# Side-chain swaps in an antibody against a protein phosphatase

The starting design is an antibody Fv modelled against a serine/threonine protein phosphatase from the PVC group, with loops from both chains resting on a patch of helices and loops.

Target sequence: MQEAKNTARSLVRLGYDGRVYKTFRGHLARERFEHEVRVLKYLEKQGCSFVPRVLEADPESLHLVTSNCGKRVDHLSEDKLRQIYAELEQYGVRHEDPYIRNVTYDARQGRFCLIDFEFATILDQPDLGPPPPEPDPADMGPRGW

Starting design: VH: QVQLQESGPGLVKPSETLSLTCTVSGFSLSRHAGHWVRQAPGKGLEWLGVITTRRDTFYNTPFTSRLTISVDTSKNQFSLKLSSVTAADTAVYYCARLTVALGSHWGQGTLVTVSS VL: EIVLTQSPDFQSVTPKEKVTITCRASQSVYSALHWYQQKPDQSPKLLIKHASTLESGIPSRFSGSGSGTDFTLTINSLEAEDAATYYCQQSGTGLYTFGQGTKLEIK

Folding the sequences together gives this model.
Amino acid sequence: MQEAKNTARSLVRLGYDGRVYKTFRGHLARERFEHEVRVLKYLEKQGCSFVPRVLEADPESLHLVTSNCGKRVDHLSEDKLRQIYAELEQYGVRHEDPYIRNVTYDARQGRFCLIDFEFATILDQPDLGPPPPEPDPADMGPRGW
Amino acid sequence: QVQLQESGPGLVKPSETLSLTCTVSGFSLSRHAGHWVRQAPGKGLEWLGVITTRRDTFYNTPFTSRLTISVDTSKNQFSLKLSSVTAADTAVYYCARLTVALGSHWGQGTLVTVSS
Amino acid sequence: EIVLTQSPDFQSVTPKEKVTITCRASQSVYSALHWYQQKPDQSPKLLIKHASTLESGIPSRFSGSGSGTDFTLTINSLEAEDAATYYCQQSGTGLYTFGQGTKLEIK
């Protein structure tokens, strides 16, 4: 197991089997777990191929196992970043954290992918899920807006 | 009941700006992208562009220098401006919601003729 | 830019026959390929989404198949009301494109 993310809100580990293991913890952990599973299953039903597929979900332990969408990208043009998040909207979902930190490249598909859907909005069911986090000051531009 | 309706002048003089508004109901443009598509008489469908819920715009390549799409979410309207028009811009213009996961919804279309 | 090329451009068909329309993409669009029907003086109507998923309210005689670059729309037993122009459309990028259209007429 290789640790990919370890924060107050989640632990993400990469298995040697090519799967992603995510444990939800901290504030609203159950709601965030349930919503990420809900969004990913919705996207799978809509035929979206550039997001993780849910392989296992254990609501007792808040453990989620998904497919691997490749490694996070270091650099991406602003136009390409906007295009990727706009493509997601065509499947009825808005990500709500539309930054490069959630973009991966999956060499098997030969395309960019999106991850981390715990705060995403299902556009025709916008009241589902936890309230989105406050905006990150680093994402408000040079002046802190 | 999702509805989209185009409005604007049906006749535009060459070299002027074509301006159309799409009024939507049954959904919010704060939550859904708006698309423009046109169809010249007797021709196929041509995608013009989109404005996303974040107000990002993406335009079909031939139109990047002449096309502006904008949104007014308080009025639930989005608009098309196409500058420097010629007779080749004569077409039926459709506004649409093309989020196929939620269905495909089109306005009835409005014919815009470019003629002196 | 992804170019979609449909075949044939035009077909005159007897009722109850099977009709096949193809759409070829200049590069892979995975399954992000959709089919529309347009009758004269009407807006386009979605038939098939994501290559093979039938839209709600569309008769089961319509079906779609394919992935990547090669896609097919099939009408299994053509009815007179199916006289229309058919378009494929891709959403595999942020810049959508339509095929040039296939016009079906009923004999």
């Amino acid at each position: 197991m290789q640790e990919a993310k370890n924060t107050a809100r989640s632990l993400v580990r990469l298995g040697y089997d090519g799967r992603v293991y995510k444990t939800f913890r901290g504030h609203l952990a159950r709601e965030r777990f349930e919503h990420e599973v809900r969004v990913l299953k919705y996207l799978e039903k809509q035929g979206c191929s550039f997001v993780p597929r849910v392989l296992e979900a254990d609501p007792e332990s808040l453990h989620l196992v998904t497919s691997n969408c490749g490694k996070r990208v270091d650099h991406l043009s602003e136009d390409k970043l906007r295009q990727i998040y706009a493509e997601l909207e065509q499947y009825g979902v808005r990500h709500e954290d539309p930054y490069i930190r959630n973009v991966t490249y999956d060499a098997r598909q030969g395309r960019f992918c999106l991850i981390d859907f715990e705060f995403a909005t299902i556009l025709d069911q916008p009241d589902l899920g936890p309230p989105p986090p406050e905006p990150d000051p680093a994402d408000m531009g040079p002046r802190g807006w | 009941q999702v509805q989209l309706q185009e409005s604007g002048p049906g006749l535009v003089k060459p070299s002027e700006t074509l301006s159309l508004t799409c009024t939507v109901s049954g959904f919010s443009l704060s939550r859904h992208a708006g698309h423009w598509v046109r169809q010249a008489p007797g021709k196929g469908l041509e995608w013009l562009g989109v404005i996303t819920t974040r107000r990002d715009t993406f335009y079909n390549t031939p139109f990047t220098s002449r096309l502006t799409i904008s949104v007014d979410t308080s009025k639930n309207q989005f608009s098309l401006k196409l500058s420097s028009v010629t007779a080749a811009d004569t077409a039926v213009y459709y506004c649409a919601r093309l989020t196929v996961a939620l269905g495909s919804h089109w306005g009835q279309g409005t014919l815009v003729t470019v003629s002196s | 830019e992804i170019v979609l090329t449909q075949s044939p451009d035009f077909q005159s068909v007897t009722p109850k026959e099977k009709v096949t329309i193809t759409c070829r993409a200049s590069q892979s669009v995975y399954s992000a390929l959709h089919w529309y029907q347009q009758k004269p003086d009407q807006s386009p109507k979605l038939l098939i989404k994501h290559a093979s998923t039938l839209e709600s309210g569309i008769p089961s005689r319509f079906s779609g198949s394919g992935s990547g670059t090669d896609f097919t729309l099939t009408i299994n037993s053509l009815e007179a009301e199916d006289a229309a122009t058919y378009y494929c459309q891709q959403s595999g990028t942020g810049l959508y494109t339509f095929g040039q259209g296939t016009k079906l007429e009923i004999k």

Nothing here is measured: structures and binding outcomes alike are computed predictions. Numbering runs sequentially along each chain, and residues marked heavy-chain or light-chain belong to the binder.

In CDR-H2, heavy-chain T53 hydrogen-bonds to target E89 and R94, heavy-chain D56 forms a salt bridge with target R82, and heavy-chain F58 lies against a target helix. CDR-H3 reaches target Q46 and D124, while light-chain Y96 hydrogen-bonds to target Q90. Each trial is made from, and compared with, the best design so far, called the baseline.

## Light-chain G92E

Would you expect light-chain G92E to loosen the binder's hold on the target?

Result: Yes, the predicted hold loosens. This CDR-L3 glycine only grazes target E87 and R111, and the variant cannot be placed reliably. Glutamate may be repelled by target E87, or the loop may need glycine's flexibility.

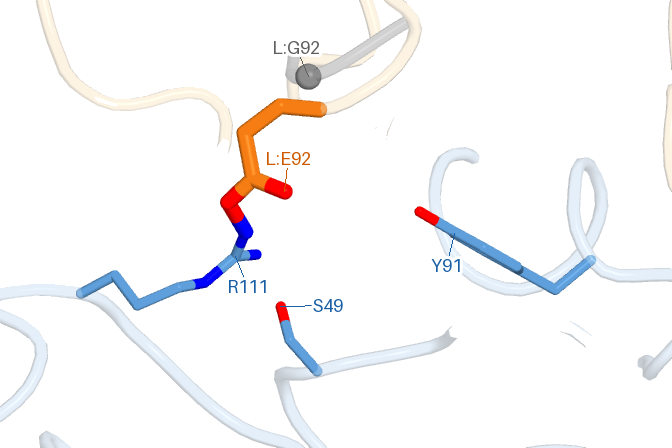
Light-chain G92E near target S49, Y91 and R111, with the old side chain gray, the new one orange and target residues blue. These views use one predicted model apiece and draw its polar contacts as dashes; the text counts only contacts that most of the models share.

## Heavy-chain R54L

Is the heavy-chain R54L variant worse at binding than the baseline?

Result: No, they are predicted to be comparable, and the baseline stays. The CDR-H2 arginine forms a salt bridge with target E89 and rests against target R94 and P98, whereas leucine makes only glancing contact. Relief of repulsion from the positive target R94 may offset those losses.

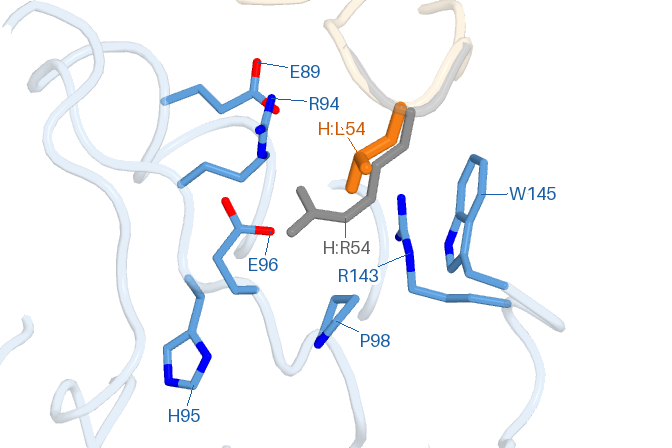
Heavy-chain R54L among target residues including E89, R94 and P98.

## Heavy-chain T99Y

Where does the heavy-chain T99Y variant stand relative to the baseline?

Result: Behind it in predicted binding. This CDR-H3 threonine skims target E89 through G92, and the tyrosine variant has no dependable pose. There may be too little room for an aromatic ring.

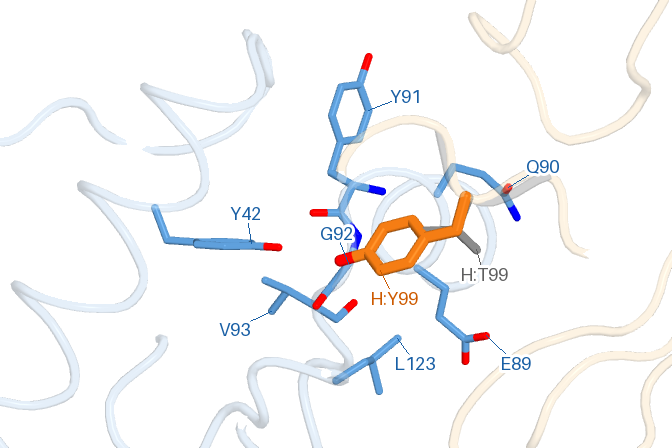
Heavy-chain T99Y laid onto the baseline pose, near target Y42, E89, Q90 and Y91.

## Light-chain A32S

Is binding up, down or flat after light-chain A32S?

Result: Down, by prediction. The CDR-L1 alanine lightly touches target Y91, and the variant's placement is uncertain. So faint a contact does not explain the loss.

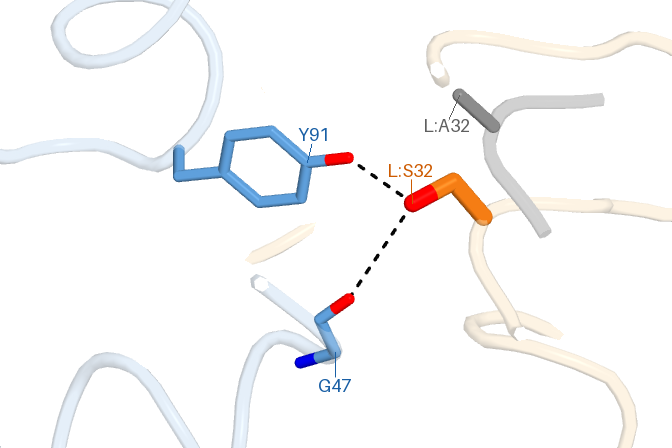
Light-chain A32S beside target G47 and Y91.

## Heavy-chain T53S and T99N

How do heavy-chain T53S and T99N together alter recognition of the target?

Result: Predicted recognition worsens. Heavy-chain T53 both hydrogen-bonds to and presses against target E89, while heavy-chain T99 hardly meets the target. Serine keeps the hydroxyl but drops a methyl group, which may cost packing. With no trustworthy pose and both swaps present, neither can be blamed alone.

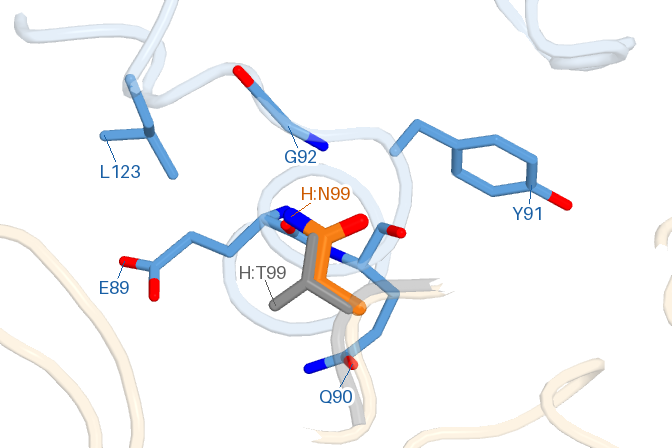
Heavy-chain T99N laid onto the baseline pose, near target E89 through G92 and L123.

## Heavy-chain T53R and light-chain Y96T

Which better describes the variant with heavy-chain T53R and light-chain Y96T: a stronger binder than the baseline, or a weaker one?

Result: A weaker one, as computed. Both swaps replace hydrogen-bonding residues, the first facing target E89 and R94, the second target Q90. No reliable pose emerges, and either the long, charged arginine or the missing tyrosine could be responsible.

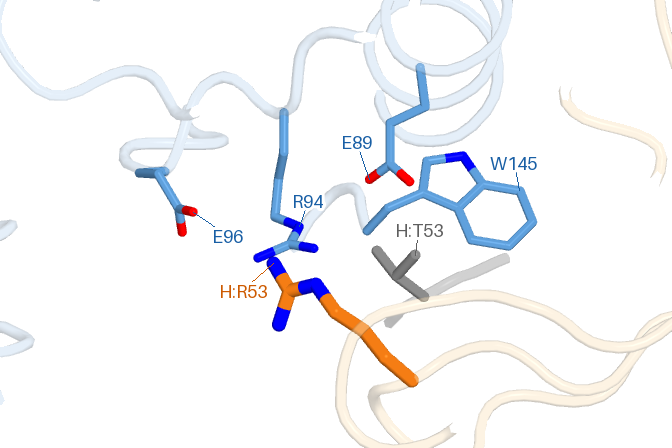
Heavy-chain T53R near target E89, R94, E96 and W145.

## Heavy-chain H32Y

Would you expect heavy-chain H32Y to loosen the binder's hold?

Result: Yes, the modelled hold loosens. This CDR-H1 histidine leans on target L123. Tyrosine can suit a leucine neighbour, but its larger ring may not fit here; the variant's pose is too uncertain to tell.

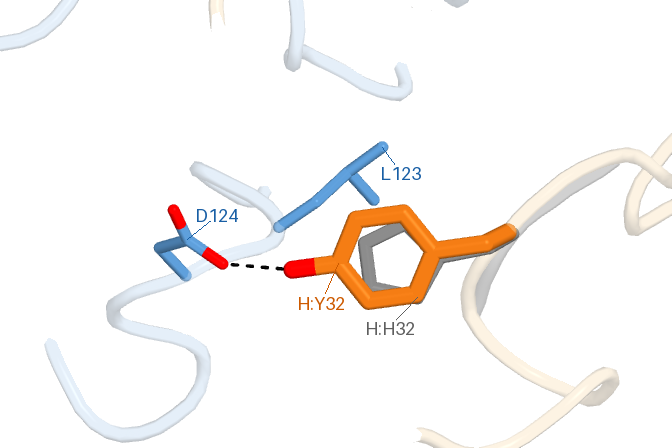
Heavy-chain H32Y beside target L123 and D124.

## Light-chain Y30F

Is the light-chain Y30F variant worse at binding than the baseline?

Result: Yes, it is predicted to be worse, so the starting design remains the baseline. The CDR-L1 tyrosine rests on target R111 and hydrogen-bonds to the backbone of target Q109. Phenylalanine lacks only the hydroxyl, suggesting that group matters, though without a settled pose the loss cannot be pinned on that bond.

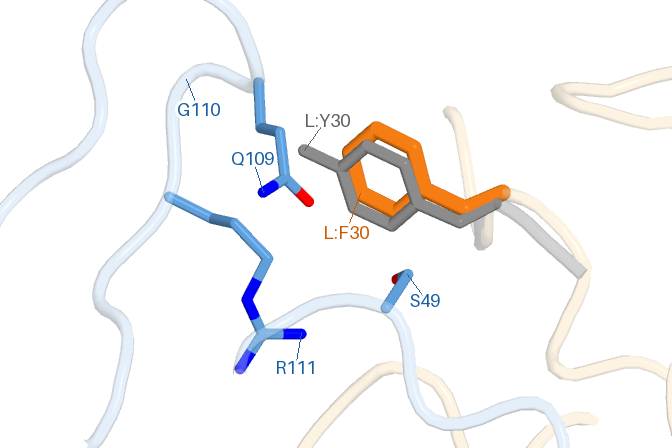
Light-chain Y30F laid onto the baseline pose, near target S49, Q109, G110 and R111.

## Heavy-chain L102H

Where does the heavy-chain L102H variant stand relative to the baseline?

Result: Ahead in predicted binding, and it becomes the baseline. The CDR-H3 leucine merely sits against target D124. Histidine keeps that contact, touches target G92, and hydrogen-bonds to target Y42 and D124. A polar ring probably suits this acidic spot better than a hydrocarbon does.

Elsewhere, light-chain S91 gains hydrogen bonding to target Q90. Light-chain Y30 loses its bond to target Q109, while heavy-chain H32 and light-chain H50 stop packing against target L123 and Q46, respectively.

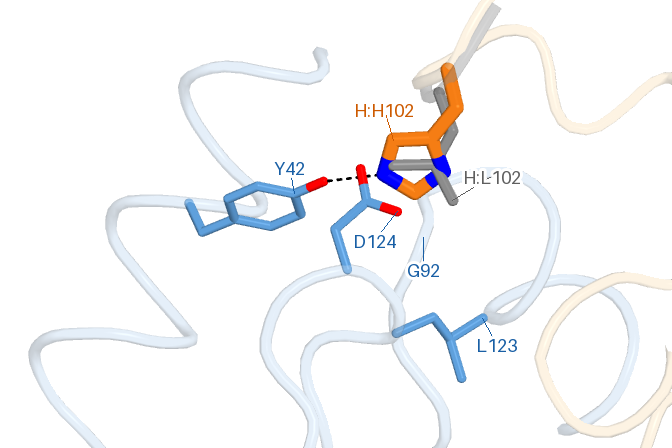
Heavy-chain L102H among target Y42, G92, L123 and D124.

## Light-chain Y96R

Is binding up, down or flat after light-chain Y96R?

Result: Far down, by prediction, and the swap is dropped. The CDR-L3 tyrosine hydrogen-bonds to target Q90, and the variant cannot be placed with confidence. Arginine also donates hydrogen bonds, but like the threonine tried earlier it lacks the rigid ring that may position this one.

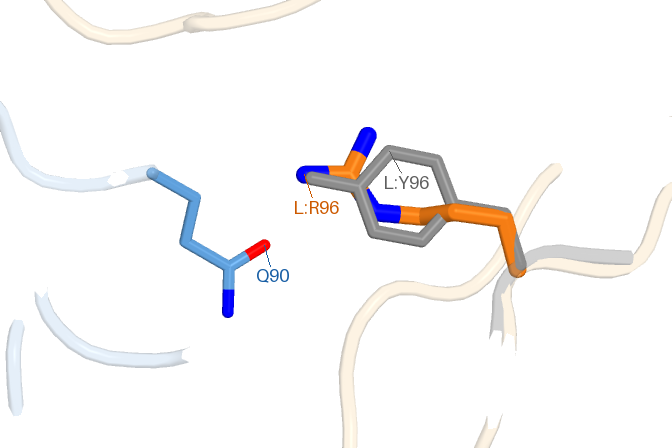
Light-chain Y96R laid onto the baseline pose, beside target Q90.

## Heavy-chain A101P and light-chain G94I

How do heavy-chain A101P and light-chain G94I together alter recognition of the target?

Result: Predicted recognition improves greatly, and both swaps join the baseline. In CDR-H3, proline keeps alanine's contacts with target Q46 and Y91 and adds target G92. In CDR-L3, glycine only brushes target Q83, whereas isoleucine covers target Q83, A86 and Q90 and makes a backbone hydrogen bond to target E87. Proline may stiffen its loop and isoleucine may fill a gap, but their contributions cannot be separated.

Heavy-chain H35 and V100 also gain hydrogen bonds to target Q90. Heavy-chain S30 loses its bond to target R94, and heavy-chain H102 its bond to target Y42 and contact with target G92.

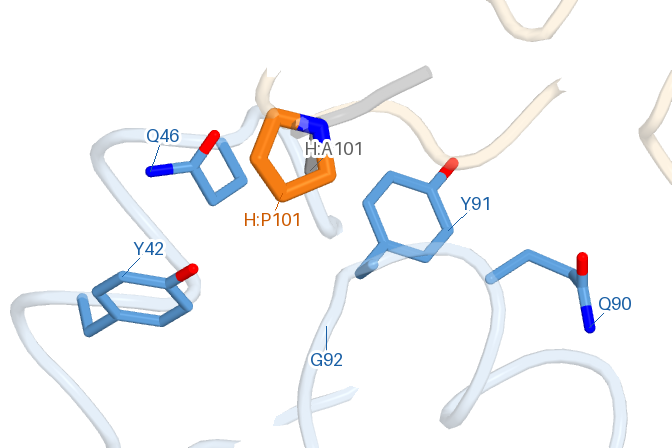
Heavy-chain A101P among target Y42, Q46, Q90, Y91 and G92.

## Heavy-chain T53H

Which better describes the heavy-chain T53H variant: a stronger binder than the baseline, or a weaker one?

Result: A far weaker one, as modelled, so threonine stays. Histidine still touches and hydrogen-bonds to target E89, but loses the backbone bond to it and the bond to target R94. Neighbours shift too: heavy-chain R54 gains a salt bridge with target E89, while heavy-chain F58 leaves target R82. Threonine's compact, branched shape and hydroxyl seem well suited to bridging target E89 and R94, consistent with the serine and arginine trials.

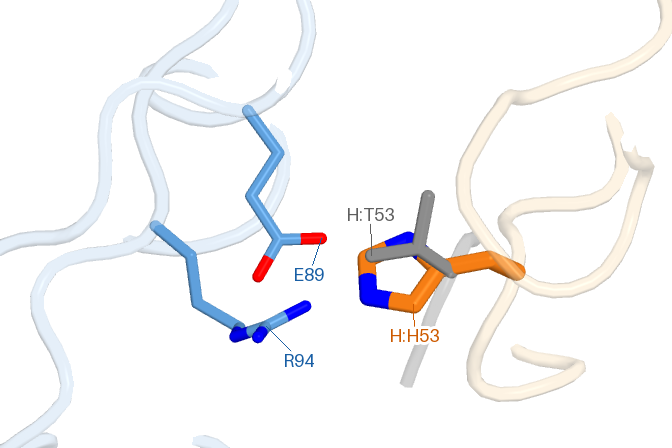
Heavy-chain T53H beside target E89 and R94.

## Heavy-chain F58D

Would you expect heavy-chain F58D to loosen the binder's hold?

Result: Yes, the predicted hold loosens sharply, and the baseline stands. Phenylalanine spreads across target R82, Q83 and A86, while the variant finds no convincing pose. Aspartate could in principle pair with target R82, but the ring's broad nonpolar surface appears to matter more.

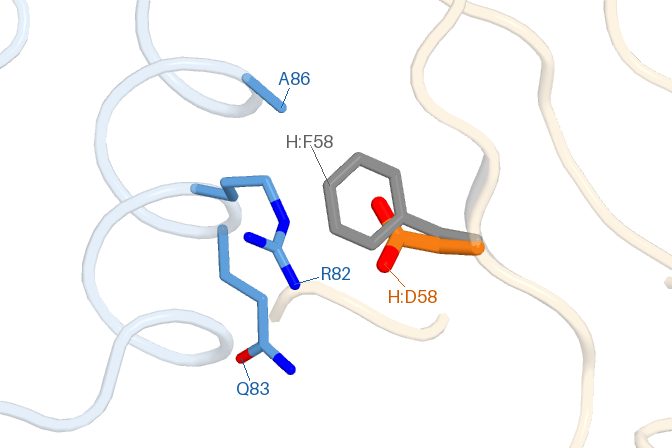
Heavy-chain F58D laid onto the baseline pose, near target R82, Q83 and A86.

## Heavy-chain A33L

Is the heavy-chain A33L variant worse at binding than the baseline?

Result: No, it is predicted to be better, and the swap is kept. The CDR-H1 alanine scarcely reaches target E89 and Q90, whereas leucine packs against target E89, plausibly filling spare room. Around target Q90, light-chain Y96 gains packing and a hydrogen bond, while heavy-chain H35 loses its bond and heavy-chain V100 its packing.

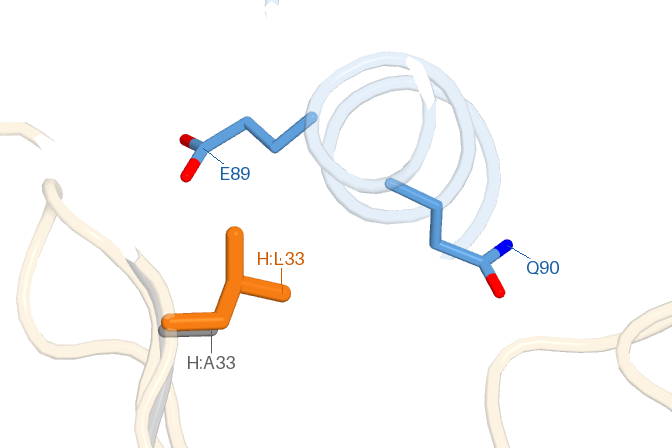
Heavy-chain A33L beside target E89 and Q90.

## What this target wants from a binder

The best design carries heavy-chain A33L, A101P and L102H with light-chain G94I. Its predicted binding is far better than the starting design's, and its interface is modelled with confidence.

Final design: VH: QVQLQESGPGLVKPSETLSLTCTVSGFSLSRHLGHWVRQAPGKGLEWLGVITTRRDTFYNTPFTSRLTISVDTSKNQFSLKLSSVTAADTAVYYCARLTVPHGSHWGQGTLVTVSS VL: EIVLTQSPDFQSVTPKEKVTITCRASQSVYSALHWYQQKPDQSPKLLIKHASTLESGIPSRFSGSGSGTDFTLTINSLEAEDAATYYCQQSGTILYTFGQGTKLEIK

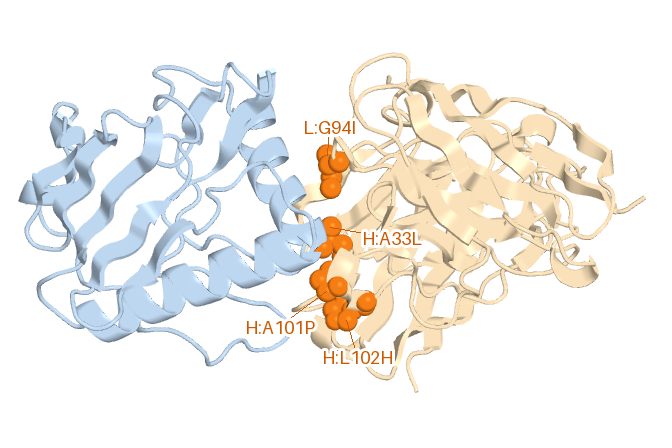
The whole final complex, with the target pale blue, the binder pale orange and side chains that differ from the start as orange spheres.

The predictions favor covering the target's helical stretch from R82 to Y91 with nonpolar side chains: an aromatic ring at heavy-chain 58, leucine at heavy-chain 33 and, tested only together, proline at heavy-chain 101 and isoleucine at light-chain 94.

They also favor well-placed polar groups: threonine at heavy-chain 53 for target E89 and R94, histidine at heavy-chain 102 for target D124, and tyrosines at light-chain 96 and 30 for target Q90 and R111, respectively. The salt bridge from heavy-chain D56 to target R82 persists but is untested, and heavy-chain 54 accepts leucine about as well as arginine.

The predictions disfavor charged replacements for heavy-chain F58, light-chain Y96 or light-chain G92, bulkier rings at heavy-chain 32, 53 or 99, and serine at light-chain 32. A small residue with little contact does not always mean there is room to fill.